Mutating a nanobody against a cupin domain

The target is Cupin type-2 domain-containing protein, possibly just one domain of it.

Target sequence: MAIPHVTPGQAIDIRPSADDPDGARTVALFKSRDLEVMRLVLTAGKALPPHKVAHEITIQCISGALAVTTDAGRHQLQAGQLLYLDREAVHDVLALEDAMALVTVVLP

Starting nanobody, numbered sequentially along the chain: DVQLVESGGGLVQPGGSLRLSCAASGRTISTDAMGWFRQAPGKAREFVVAISDQGLTIDAVSLEGRFTISRDNAKNTVYLQINSLRPEDTAVYYCASRRSGASYGALNPDKYDYWGQGTLVTVSS

All structures and binding outcomes here came from computational prediction, and none was measured.

Following A102F and Y104D, both in the nanobody's CDR3, the predicted complex was less stable. Y104 had nestled among the target's M38, L48, H51, V53, I57 and V103 and hydrogen bonded to its H91, while A102 only grazed target A28 and E36. The mutant could not be placed reliably. A short, charged aspartate is a poor match for that greasy pocket, though the added bulk at 102 may also have contributed.

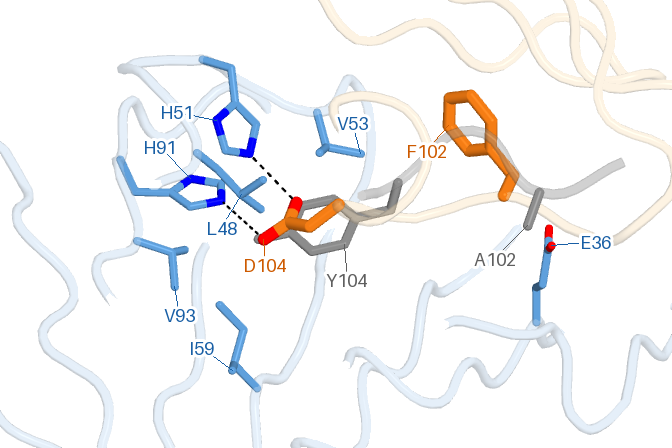
Y104D and A102F near target E36, L48, H51, V53 and H91, with old side chains gray, new ones orange and target residues blue. Only one of the repeated predictions is pictured each time, with dashes for its possible hydrogen bonds; some don't hold up in repeat predictions, and the text doesn't count them.

According to the prediction, the CDR2 mutant D59V bound worse than the parent. D59 had lain against target K52, pairing with it through both a backbone hydrogen bond and a salt bridge. Valine keeps the backbone groups but has no charge to offer the lysine, which may be why no dependable binding mode emerged.

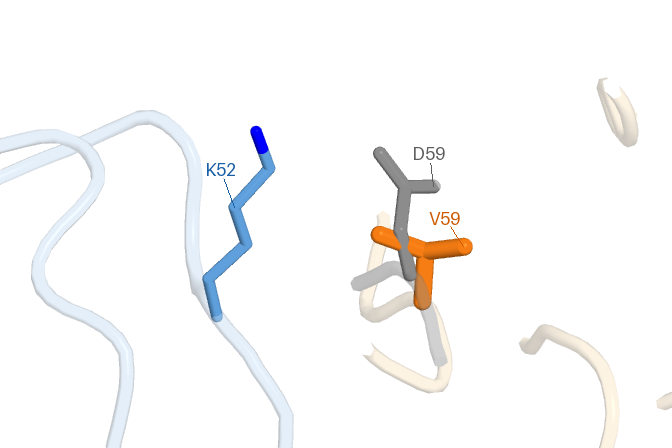
D59V beside target K52.

A quick pass on D59Y with Y104I suggested that the pair hurt predicted binding. Tyrosine at 59 could not form the salt bridge to target K52, and isoleucine at 104 had neither a ring to fill the pocket nor a hydroxyl for target H91. The docking was uncertain, and either loss could account for that.

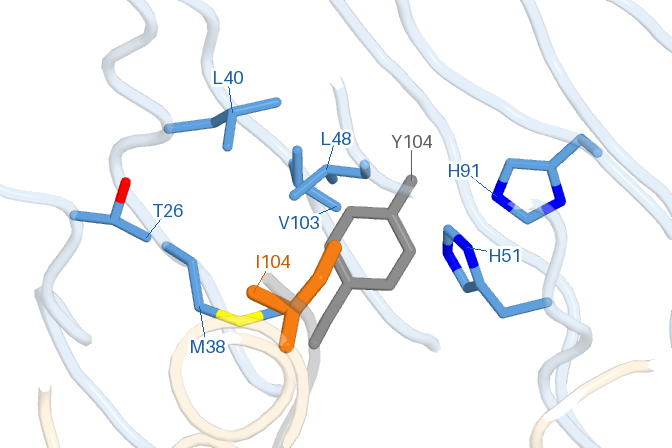
Y104I with target M38, L40, L48, H51, H91 and V103.

With Q54E in CDR2 and G105L in CDR3, the modelled complex was more stable. Q54 had rested on target L107, whereas E54 lay against target K31 and P108 and formed a salt bridge with the lysine. G105 had only brushed target L40 and L48, while L105 settled onto target T26 and M38. Nearby, the nanobody's S103 gained a backbone hydrogen bond to target E36 and its D53 no longer sat close to that like charge, although its R98 lost a hydrogen bond to target T26. Charge pairing and extra hydrophobic burial both plausibly helped, but their shares cannot be separated. This mutant became the parent.

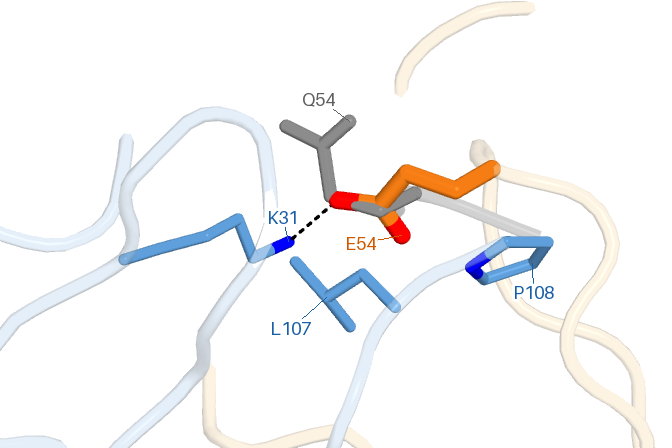
Q54E with target K31, L107 and P108.

The mutant carrying Y104Q and L107F was predicted to bind far worse than its parent. The nanobody's Y104 had been hydrogen bonding to both H51 and H91 of the target, and its L107, also in CDR3, had leaned on target L48 and H51. No convincing complex remained. Glutamine can hydrogen bond but lacks a broad aromatic face, and phenylalanine may have crowded the neighbouring site.

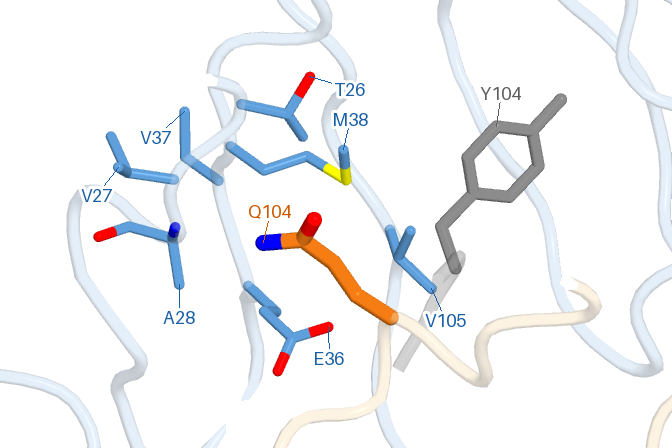
Y104Q laid onto the parent's pose, with target T26, A28, E36, M38 and V105.

At a quick look, A33S in CDR1 with D53S in CDR2 seemed to help predicted binding. Position 33 had no consistent contact with the target before or after. D53 had formed a salt bridge with target K31, which S53 merely skimmed. Meanwhile the nanobody's L56 regained contact with target V105, and its D59 was no longer near the like charge of target E88. With E54 already serving K31, a second acid next door may have been dispensable, though an indirect effect of S33 is also possible. Both mutations were carried forward.

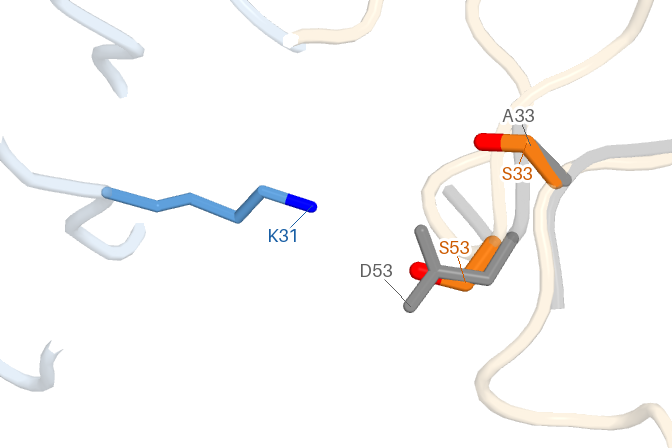
D53S and A33S, with target K31.

Following L107Q, the computed complex was far less stable. The nanobody's leucine had rested on target P49 and H51, and with glutamine there the prediction found no trustworthy arrangement. One possible reason is that a polar amide pressed against this surface would shed water without finding good hydrogen bond partners.

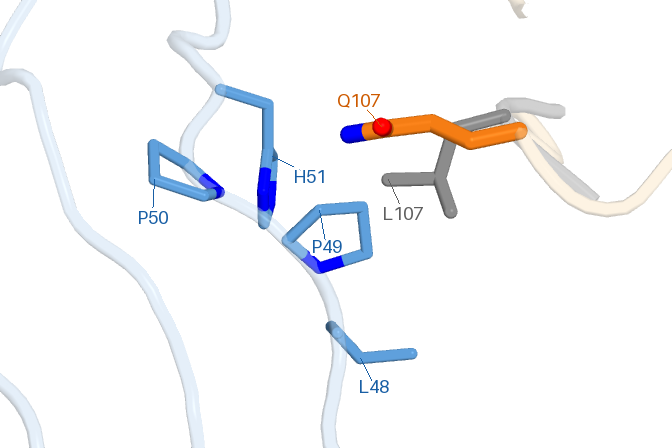
L107Q laid onto the parent's pose, with target L48, P49, P50 and H51.

According to the prediction, E54F with L105G bound far worse than the parent. E54 had contacted target K31, L107 and P108, and phenylalanine could not keep its salt bridge to the lysine. Returning 105 to glycine removed the side chain that covered target T26 and M38. The mutant had no well-defined placement, and the damage could have come from either site or both.

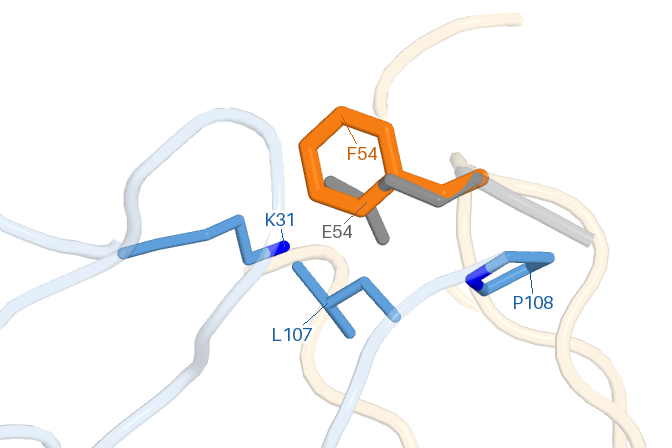
E54F laid onto the parent's pose, with target K31, L107 and P108.

A quick pass on the CDR3 pair G101N and Y104R showed a large drop in predicted binding. G101 had passed lightly by target I3, A28 and E36, where a side chain might not fit. Arginine at 104 would bring a positive charge into the largely nonpolar pocket that the tyrosine had filled. Either could explain why the mutant did not dock convincingly.

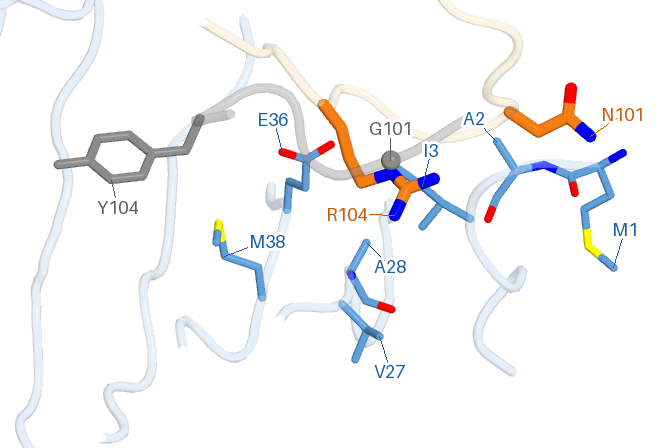
Y104R and G101N laid onto the parent's pose, with target I3, A28, E36 and M38.

After G55I in CDR2 and S100F in CDR3, the modelled complex was much less stable. Like the glycine, I55 hardly reached target P108. S100 had sat against target A2, but the larger F100 only grazed it, and the nanobody's L56 lost contact with target V105. These small shifts do not really explain so large a drop. A branched residue replacing glycine may have strained the loop, and neither new hydrophobic side chain found much to cover.

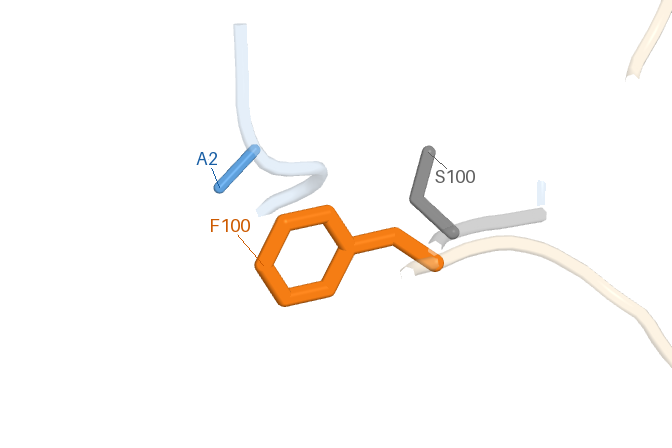
S100F beside target A2.

The L56G and Y104I mutant was expected to bind far worse than the parent. L56, in CDR2, had covered target V53, H55, V105 and P108, which glycine cannot do without a side chain. Isoleucine at 104 also gave up the ring and the hydrogen bonds to target H51 and H91. With two hydrophobic anchors altered at once, no reliable complex was found.

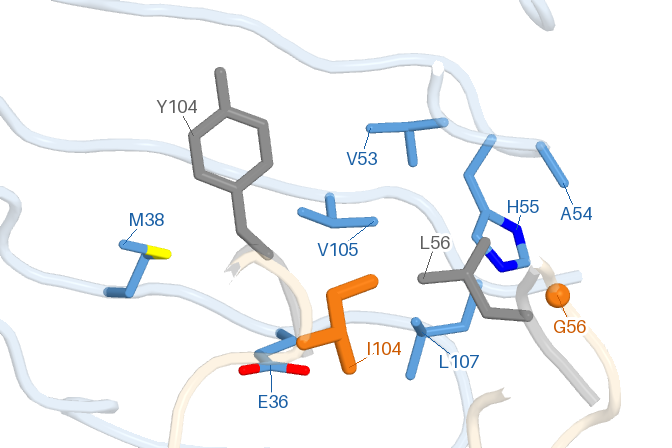
Y104I and L56G with target M38, V53, H55, V105 and L107.

On a quick check, E54S with Y104F seemed to hurt predicted binding badly, and the mutant's position on the target was left uncertain. Phenylalanine kept the ring at 104 but lacked the hydroxyl for target H51 and H91, while serine at 54 could not form the salt bridge to target K31. It is tempting to call the hydroxyl essential, but the lost charge could also have been responsible.

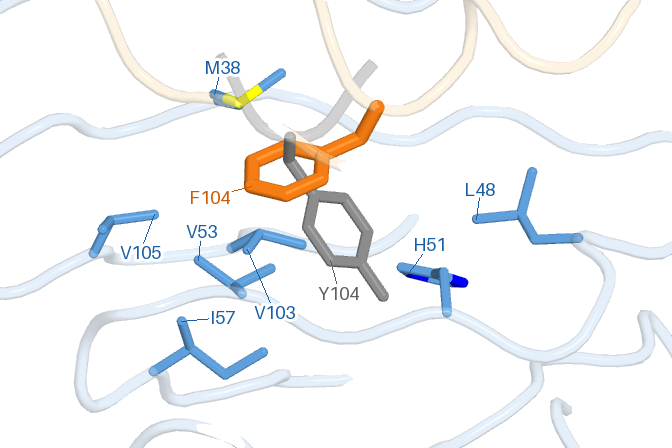
Y104F with target M38, L48, H51, V53, I57 and V103.

Following S100T, the predicted complex was about as stable as before. Threonine kept the serine's contact with target A2, and it also touched target M1 and hydrogen bonded to its backbone. Chain ends are often mobile, so extra contacts there may be worth little. The parent kept S100.

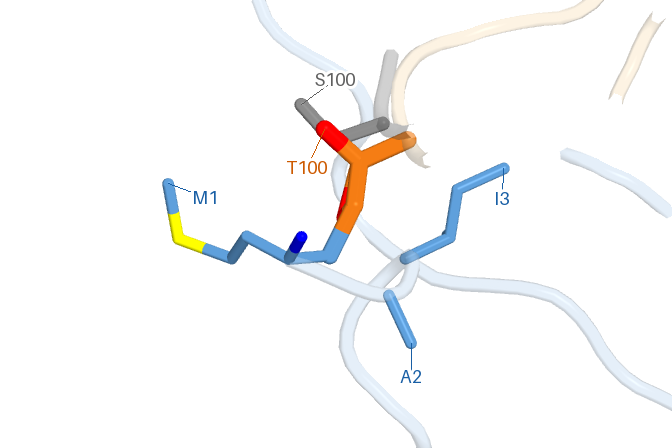
S100T with target M1, A2 and I3.

According to the prediction, S103H with Y104D bound far worse than the parent. S103, in CDR3, had held target E36 through both backbone and side-chain hydrogen bonds, a close geometry that a bulky histidine might not reproduce. Aspartate at 104 again offered a charge where the pocket had held an aromatic ring. The mutant had no credible docking, so the two effects stayed entangled.

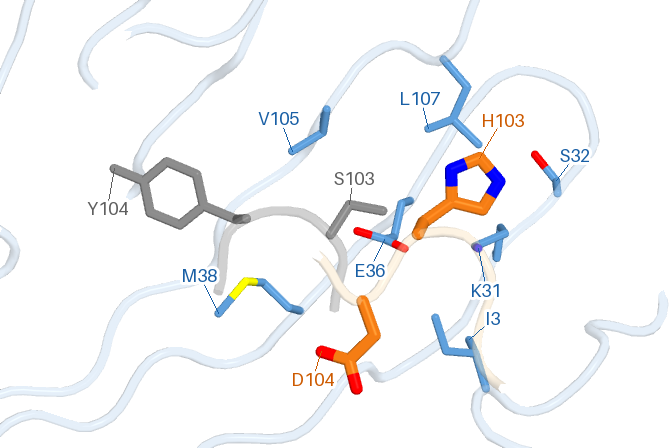
Y104D and S103H laid onto the parent's pose, with target K31, E36, M38 and V105.

A quick pass on L107G came out roughly neutral for predicted binding. Glycine gave up the leucine's contacts with target P49 and H51, and the nanobody's I58 also slipped off that histidine. This changes how L107Q reads: the leucine's packing was apparently dispensable, so glutamine probably introduced a problem of its own. The parent kept its leucine.

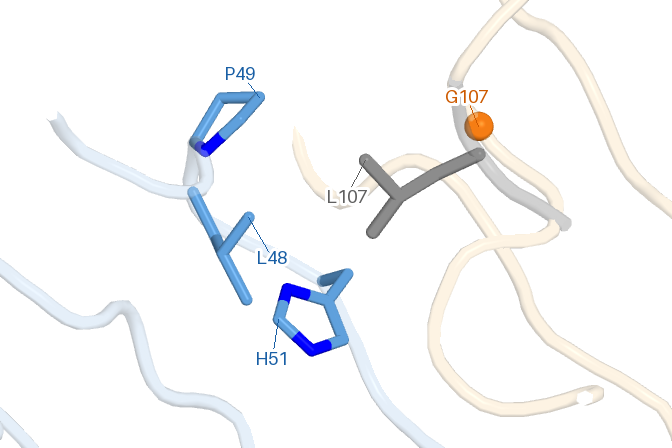
L107G with target L48, P49 and H51.

With L56F, the computed complex was far less stable. Phenylalanine still touched target V53 and V105, but it traded target H55 and P108 for target L107, and the nanobody's D59 came near the like charge of target E88 again. The rigid ring may have shifted CDR2 out of its best fit, suggesting that shape mattered here as well as hydrophobicity.

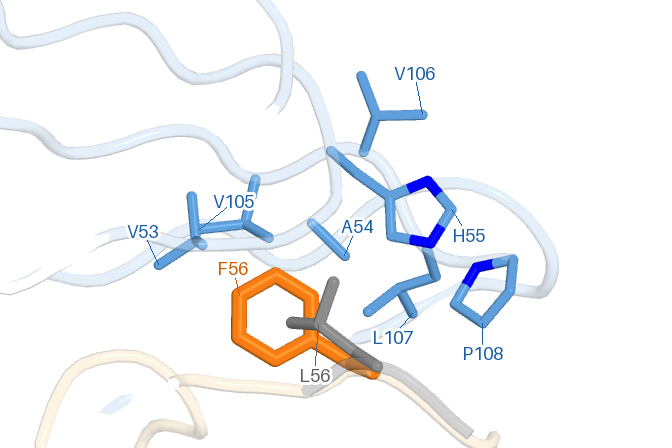
L56F with target V53, H55, V105, L107 and P108.

The CDR3 mutant A106N was predicted to bind better than the parent, and it was kept. Neither alanine nor asparagine made a lasting contact with the target, so the contacts do not explain the gain. An effect on the shape of the loop is possible.

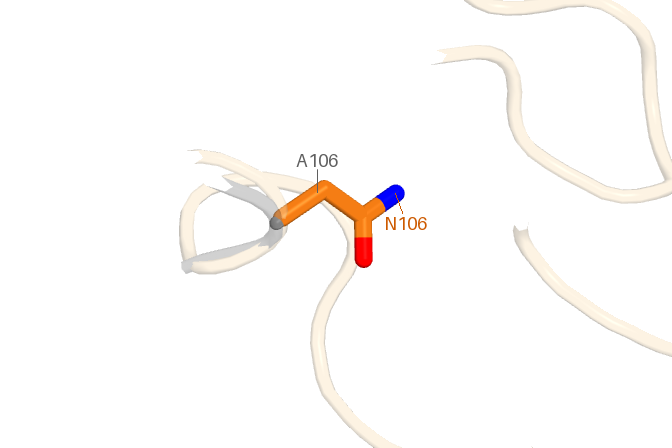
A106N, with no target residue close enough to be drawn.

That mutant was the best design overall, carrying A33S, D53S, Q54E, G105L and A106N. It had a confidently modelled interface and was predicted to bind far better than the starting nanobody.

Final sequence: DVQLVESGGGLVQPGGSLRLSCAASGRTISTDSMGWFRQAPGKAREFVVAISSEGLTIDAVSLEGRFTISRDNAKNTVYLQINSLRPEDTAVYYCASRRSGASYLNLNPDKYDYWGQGTLVTVSS

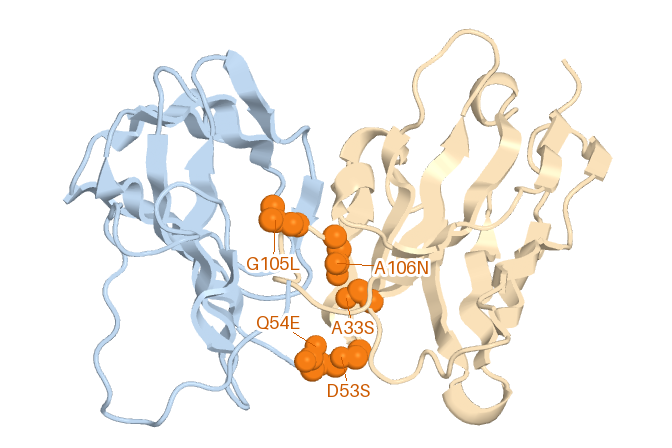
The whole final complex, with the target pale blue, the nanobody pale orange and side chains that differ from the start as orange spheres.

For this target, the predictions favor a tyrosine at nanobody position 104, with its ring in the pocket lined by target M38, L48, V53, I57 and V103 and its hydroxyl reaching target H51 and H91. Every mutant that replaced it fared worse, although each carried a second mutation. Around it, the best design had a small A102 against target A28 and M38, S103 hydrogen bonding to target E36, and L105 covering target T26 and M38. On the CDR2 side, the predictions favor leucine at 56 for the patch around target V53 and V105, glutamate at 54 for target K31, and aspartate at 59 beside target K52, though that last salt bridge was absent from the final model. The nanobody's T57 and D59 paired backbone to backbone with target A54 and K52, and its I58 and framework V61 packed around target H51, but positions 57, 58 and 61 were never varied.

The clearest things to avoid, judging from single mutations, are phenylalanine at nanobody position 56, valine at 59 and glutamine at 107. Bulky residues at 55 and 100 were also disfavored when introduced together. Threonine at 100 and glycine at 107 were tolerated, so gaining or losing contacts at those positions did not by itself change predicted binding.